Side-chain changes in a nanobody modeled against a YozE SAM-like protein

The target was a YozE SAM-like domain-containing protein from Clostridia.

Target sequence: MTVTQEKRRLKMLFYTWMIKNHLKDNSAKGLLARSMKAEGNGFPKRRRLKTLVGYLEHRGASQEVMDALVECWEEYENHERESHRTEAG

Starting nanobody, numbered sequentially along the chain: QVQLVETGGGLVQPGGSLKLSCAASGSISSINWWGWYRQAPGKQRELVATMDSNGDTSSEDSVKGRFTISRDNAKNTVYLQMNSLKPEDTAVYYCNAIVLAHGIGEYWGQGTQVTVSS

Co-folded model of the target and the binder:
């Protein structure tokens, strides 16, 4: 489909990336990944960092989990930036 | 606060079976995620089997077909049935639970020793 080809810049969702990369970690990043998997369809999967911060703050996530979110989001963004360079010059 | 207590560990011969239990107590509304981990001497703790709130399970390849996770929601208890035990299954087994009702809580038991003598 033409729309699909134009959307090839679309990348792995943060949710999916977290499960792939951190689910088994014995760390706050691992806790975050496991909590996301445990929530499943209830977790907001198509949202950006600001919304996820608000969501987890509302859920009462600890500072350690909040810090892990920000760190993991940076890792995810760097990964996607390397895969989807769109800079014209 | 949630407390997890593992029971059912012990000494067993190769090929034998054990059933571990992990009972949750304290101020809980529901457990959203259960995990069994194990740690052999000198090794990192590794995930063995999991169960989510829908009852969907997963297990590591090394124990697939031999270990089965199950639960009794009325008792807030999860079980690990371990069959065809091998010496390499010797480890301290830890129960893990995640509660999402009032924040994100992760809880661990103190562990139960499983020893498979060869």
């Amino acid at each position: 489909m033409t729309v699909t080809q134009e959307k090839r810049r679309l990348k792995m969702l943060f949710y999916t990336w977290m499960i792939k990369n951190h689910l088994k970690d014995n760390s706050a990043k691992g806790l975050l990944a496991r909590s996301m998997k445990a929530e499943g369809n209830g977790f907001p999967k198509r949202r950006r960092l600001k919304t996820l911060v608000g969501y987890l703050e509302h859920r009462g996530a600890s500072q350690e989990v909040m810090d892990a979110l920000v760190e993991c989001w940076e890792e995810y963004e760097n990964h996607e930036r390397e895969s989807h360079r769109t800079e014209a010059g | 606060q949630v407390q997890l207590v593992e029971t059912g560990g012990g000494l067993v011969q190769p090929g034998g079976s054990l059933k571990l239990s992990c009972a949750a107590s304290g101020s809980i509304s529901s457990i959203n995620w259960w995990g069994w981990y194990r740690q052999a001497p000198g090794k990192q703790r590794e995930l063995v089997a999991t169960m989510d709130s829908n009852g969907d399970t997963s297990s590591e390849d090394s124990v697939k077909g031999r270990f089965t996770i199950s639960r009794d929601n009325a008792k807030n208890t999860v079980y690990l049935q371990m069959n065809s035990l091998k010496p390499e299954d010797t480890a301290v087994y830890y129960c893990n639970a995640i509660v999402l009702a009032h924040g994100i809580g992760e809880y661990w038991g103190q562990g139960t020793q499983v020893t498979v003598s060869s």

All complexes were computer models, and the binding outcomes drawn from them are predictions, not measurements.

Changing tryptophan 33 to tyrosine in the binder's CDR1 was expected to enhance affinity. Tryptophan had rested against target Arg34, Lys37 and Ala38, and the smaller ring kept the latter two. Elsewhere, binder Tyr37 gained target Lys24, Ile104 traded target Leu31 for Ala61, and Leu100 lost target Ser35. Tyrosine may have let the binder settle more comfortably against the helix. This mutant became the template.

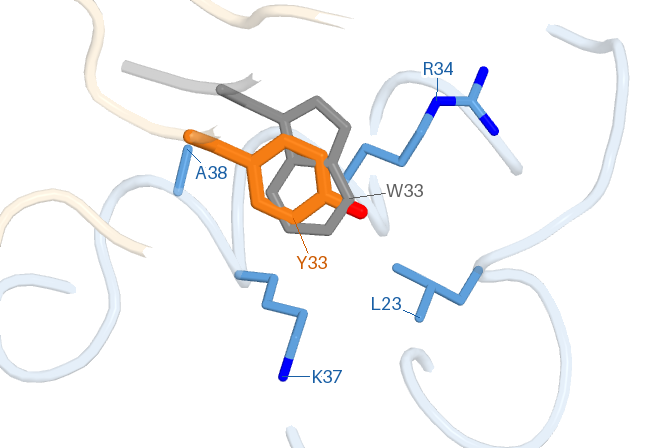
Tryptophan 33 to tyrosine near target Leu23, Arg34, Lys37 and Ala38, with the old side chain gray, the new one orange and target residues blue. In every panel, a dashed line is a polar contact in that particular model; the discussion ignores those that don't recur across predictions.

Isoleucine 98 to valine, in CDR3, was expected to leave affinity about the same. The shorter side chain kept target Ala38 but lost Arg34, suggesting that this contact mattered little. The template was retained.

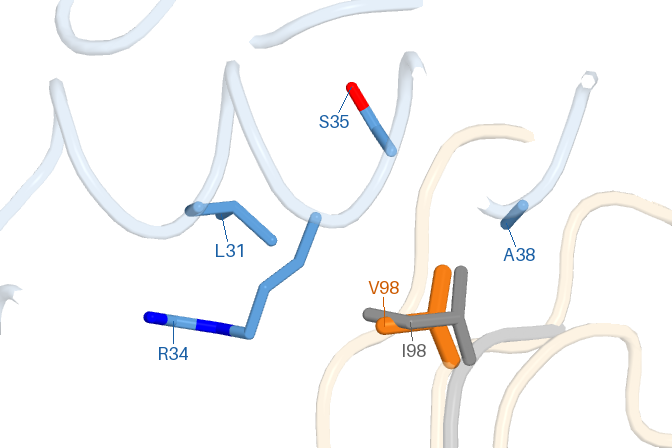
Isoleucine 98 to valine, with target Leu31, Arg34, Ser35 and Ala38.

A mutant combining isoleucine 98 to methionine with glycine 103 to asparagine was expected to reduce affinity and was set aside. The binder sat differently, with Met98 against target Leu31, Arg34 and Ser35 instead of Arg34 and Ala38. Gly103 had grazed target Arg59 and Gly60, whereas asparagine made no lasting contact. Either the longer side chain or the loss of glycine's flexibility could have moved the loop.

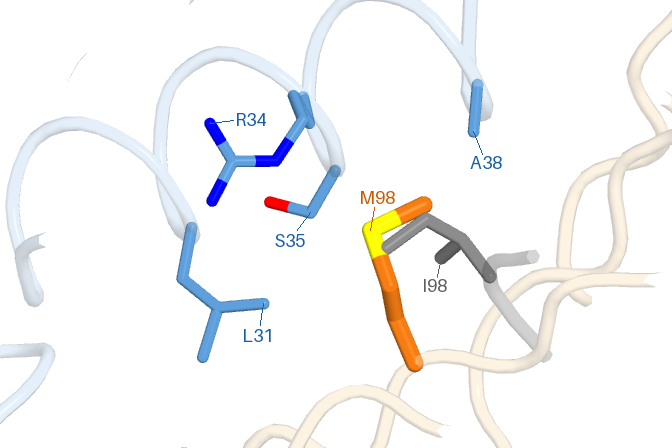
Isoleucine 98 to methionine, with target Leu31, Arg34, Ser35 and Ala38.

With glycine 105 changed to asparagine in CDR3, expected affinity was essentially unaltered, so the template stood. Neither residue steadily touched the target. Binder Tyr37 gained a hydrogen bond to target Arg34, Leu47 replaced it against target Lys24, and Ile98 lost target Ala38.

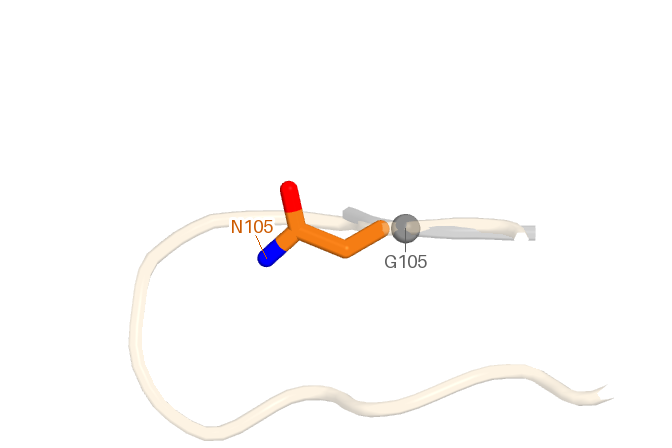
Glycine 105 to asparagine, with no target residue close enough to be drawn.

Tyrosine 33 to glutamate, together with glutamate 106 to tryptophan, was expected to reduce affinity greatly. No reliable binding arrangement emerged, and the pair was dropped. It removed both the ring lying on target Lys37 and Ala38 and the CDR3 carboxylate that formed a salt bridge with target Arg34. Either loss could have been responsible.

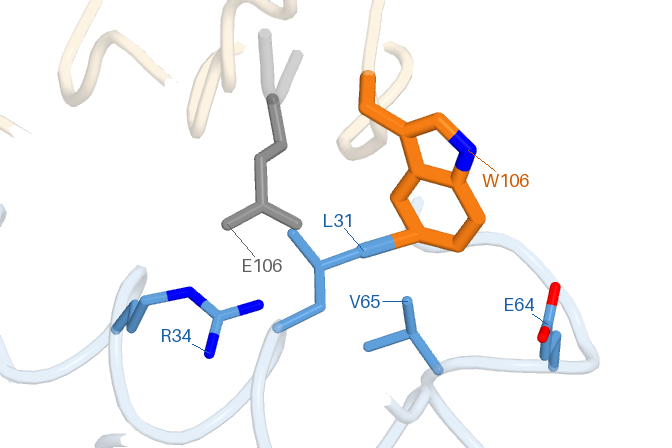
Glutamate 106 to tryptophan, with target Leu31, Arg34, Glu64 and Val65.

Little difference in affinity was expected from changing histidine 102 to glycine. This CDR3 position had no persistent target contact with either residue, so the imidazole appeared dispensable. The template stayed as it was.

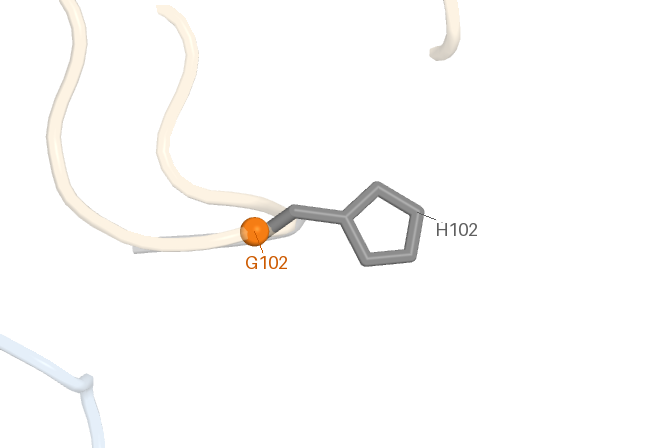
Histidine 102 to glycine, with no target residue near enough to show.

Changing isoleucine 104 to leucine in CDR3 was expected to reduce affinity. Leucine kept the contacts with target Ser35 and Ala61 and added Arg59. Binder Leu47 and Glu60 also reached target Lys24, the latter through a salt bridge, and Leu100 regained target Ser35. These gains did not explain the decline, although isoleucine's branching near the backbone may have suited the site better. Isoleucine was kept.

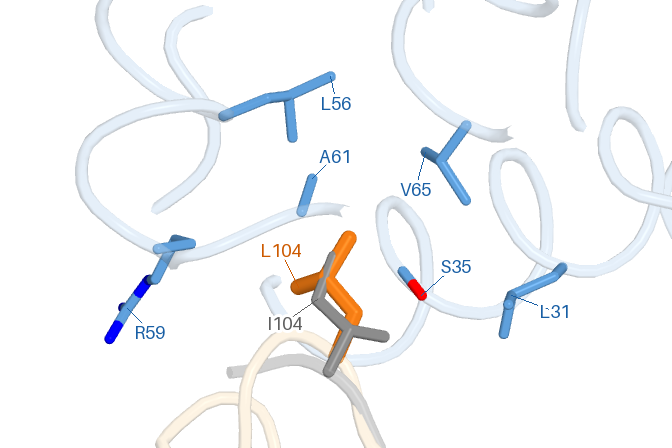
Isoleucine 104 to leucine, with target Leu31, Ser35, Leu56, Arg59, Ala61 and Val65.

The mutant carrying asparagine 32 to phenylalanine and isoleucine 104 to lysine was expected to reduce affinity sharply and was discarded. It could not be placed on the target with confidence. Asn32 in CDR1 had only brushed target Ala38, while Ile104 had lain against target Ser35 and Ala61. A charge in that largely nonpolar patch was plausibly costly, but the bulky ring at 32 may also have interfered.

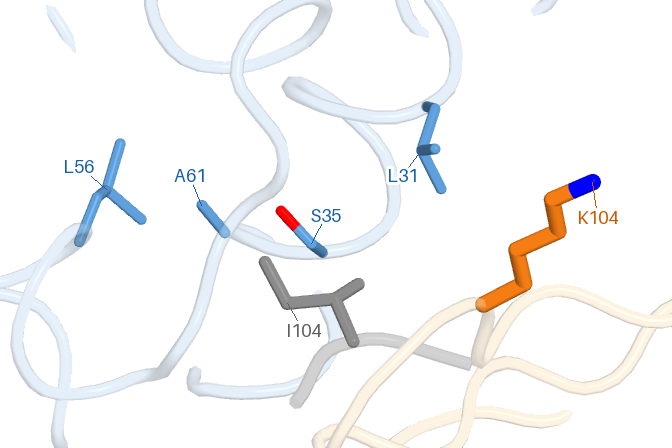
Isoleucine 104 to lysine, laid onto the template's pose, with target Leu31, Ser35, Leu56 and Ala61.

Reduced affinity was expected when tyrosine 33 to phenylalanine was paired with isoleucine 104 to phenylalanine. The model gave no dependable placement, and neither change was adopted. One removed the hydroxyl from the ring on target Lys37 and Ala38, and the other brought more bulk to target Ser35 and Ala61. Their effects could not be separated.

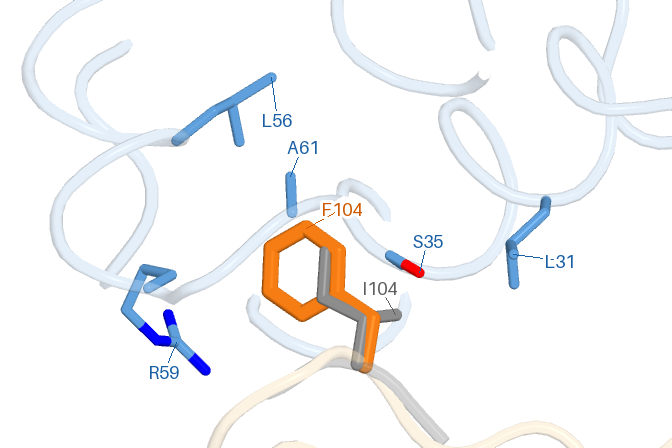
Isoleucine 104 to phenylalanine, with target Leu31, Ser35, Leu56, Arg59 and Ala61.

Glutamate 106 to valine was expected to reduce affinity severely. Glutamate had lain against target Leu31 while pairing with target Arg34, and the mutant had no well-defined binding position. A short, uncharged side chain cannot form that salt bridge, which suggested that the charge pair anchored the interface. Glutamate was retained.

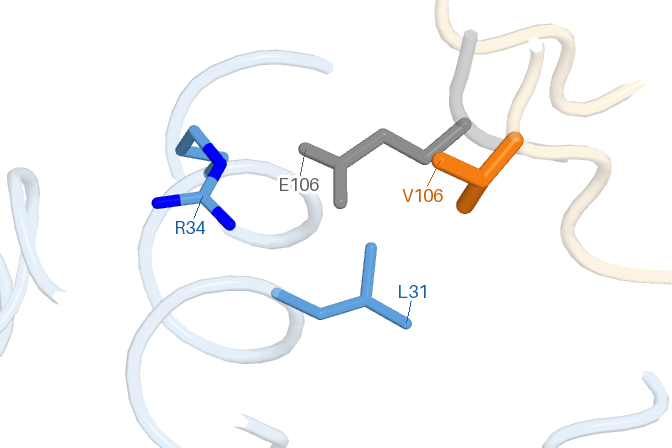
Glutamate 106 to valine, with target Leu31 and Arg34.

A large reduction in affinity was expected for leucine 100 to lysine in CDR3, and the change was rejected. Leucine had nestled against target Ala38, Glu39 and Arg59, but the mutant yielded no convincing complex. Although Glu39 offered an opposite charge, the site apparently favored nonpolar packing, and Arg59 may have repelled the lysine.

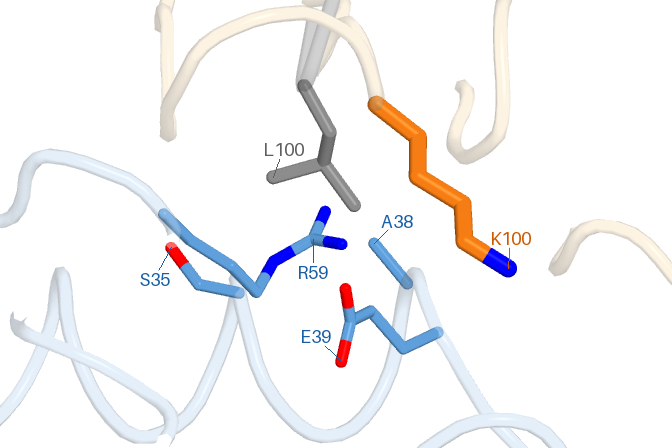
Leucine 100 to lysine, with target Ser35, Ala38, Glu39 and Arg59.

Changing tyrosine 33 to glutamine was expected to reduce affinity, so tyrosine stayed. Glutamine kept target Ala38 but lost Lys37, and binder Tyr37 no longer met target Lys24. A flexible amide probably covered the hydrocarbon part of Lys37 less well than a flat ring.

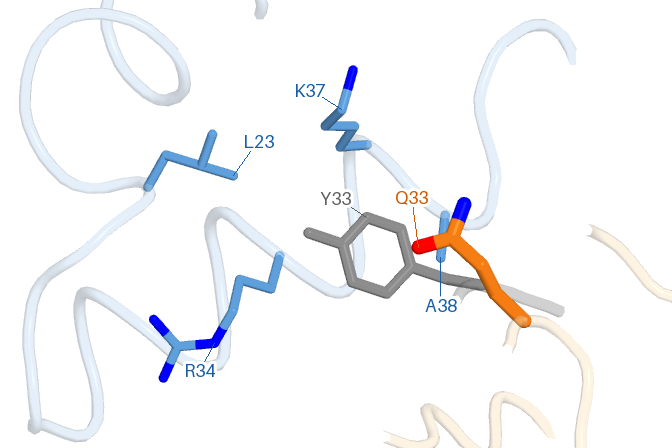
Tyrosine 33 to glutamine, with target Leu23, Arg34, Lys37 and Ala38.

Together, aspartate 52 to valine in CDR2 and isoleucine 98 to valine were expected to enhance affinity. Asp52 had made no steady contact, whereas Val52 lay against target Lys37, presumably along its hydrocarbon stem. Val98 only skimmed target Leu31, Arg34 and Ser35, giving up the closer packing on Arg34 and Ala38, and binder Ile104 regained target Leu31. Since Val98 alone had been neutral, Val52 was the likelier source of the gain, though it was not tested singly. Both changes entered the template.

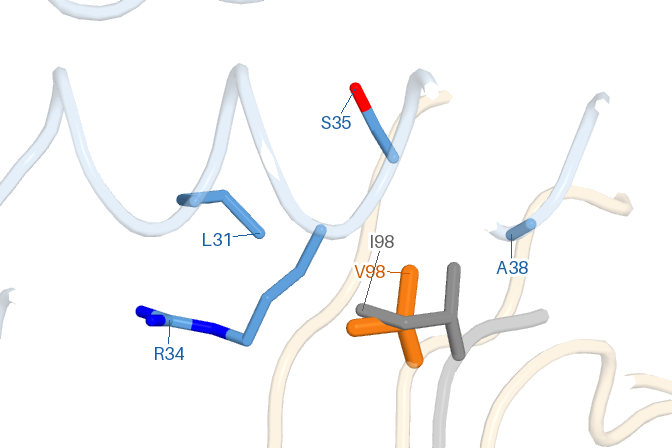
Isoleucine 98 to valine, with target Leu31, Arg34, Ser35 and Ala38.

Glycine 105 to asparagine, made on this new template, was expected to enhance affinity and was carried forward. Again neither residue held a target contact, so the interface did not explain the gain. An effect on CDR3 shape was possible, and the earlier neutral result suggested that any benefit depended on the surrounding sequence.

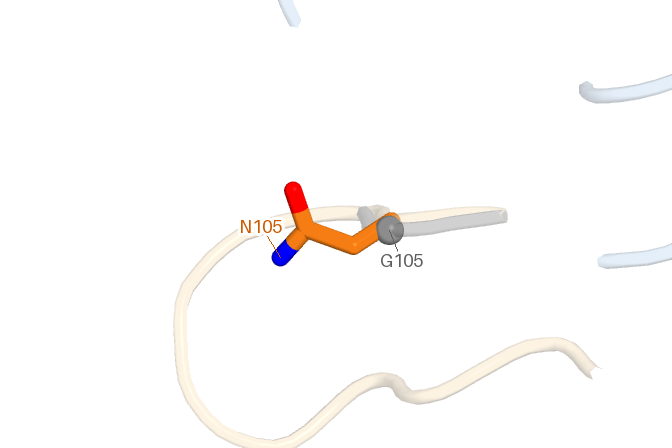
Glycine 105 to asparagine, with no target residue within drawing range.

Reverting tyrosine 33 to tryptophan was expected to reduce affinity. In this template tyrosine touched target Leu23, Arg34, Lys37 and Ala38, and tryptophan lost Ala38. The decline came despite a new hydrogen bond from binder Tyr37 to target Arg34 and new contacts from binder Leu47 and Glu60 to target Lys24. The larger ring again seemed the poorer fit, and tyrosine was kept.

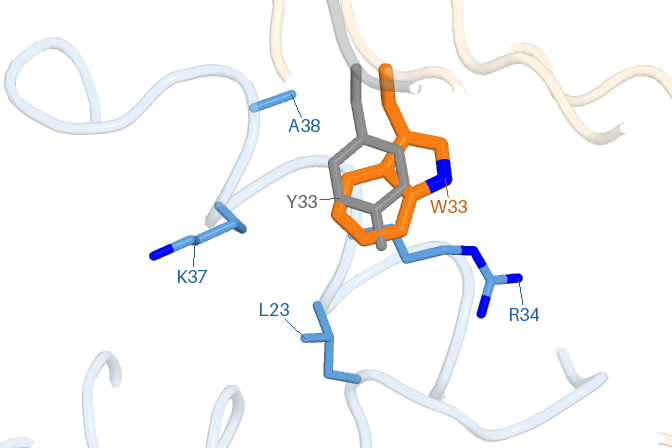
Tyrosine 33 to tryptophan, with target Leu23, Arg34, Lys37 and Ala38.

For tyrosine 33 to lysine, a steep reduction in affinity was expected, leaving the template in place. No credible bound arrangement was found. The change removed the ring's packing and would have set a positive charge beside target Arg34 and Lys37, where repulsion was likely.

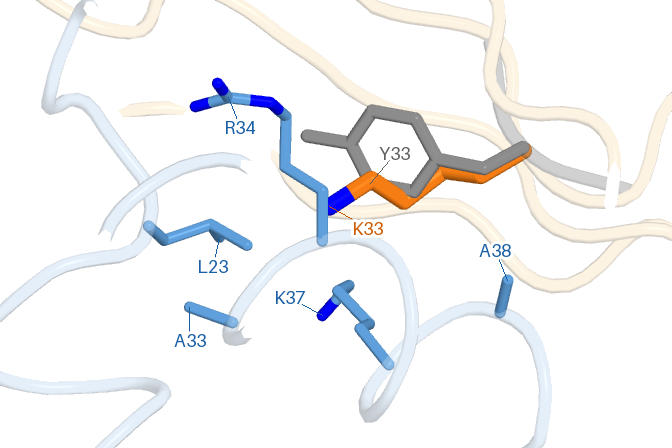
Tyrosine 33 to lysine, laid onto the template's pose, with target Leu23, Ala33, Arg34, Lys37 and Ala38.

The best design carried tyrosine at 33, valine at 52 and 98, and asparagine at 105. Its interface was modeled with confidence, and it was expected to have much higher affinity than the starting nanobody.

Final sequence: QVQLVETGGGLVQPGGSLKLSCAASGSISSINYWGWYRQAPGKQRELVATMVSNGDTSSEDSVKGRFTISRDNAKNTVYLQMNSLKPEDTAVYYCNAVVLAHGINEYWGQGTQVTVSS

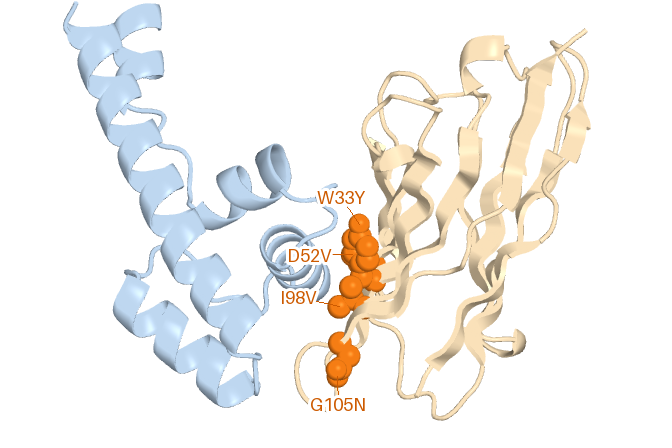
The whole final complex, with the target pale blue, the binder pale orange and side chains that differ from the start as orange spheres.

Overall, the predictions favored a binder that covered the target helix from Leu31 to Glu39 with well-fitted, uncharged side chains and one salt bridge. Binder position 33 preferred tyrosine, lying across target Leu23, Arg34, Lys37 and Ala38, with Thr50 and Val52 also against Lys37. In CDR3, the favored residues were leucine at 100 against target Ser35, Ala38 and Glu39, isoleucine at 104 against target Leu31, Ser35 and Ala61, and glutamate at 106 paired with target Arg34. In the framework, Tyr37 hydrogen-bonded to the backbone of target Leu23 and rested on Lys24, while Leu47 touched target Leu23. Binder positions 102 and 105 lay off the interface, and 98 accepted isoleucine or valine. The predictions argued against lysine at 33 or 100, tryptophan or glutamine at 33, leucine at 104 and loss of the acid at 106, and extra contacts alone did not reliably signal higher expected affinity.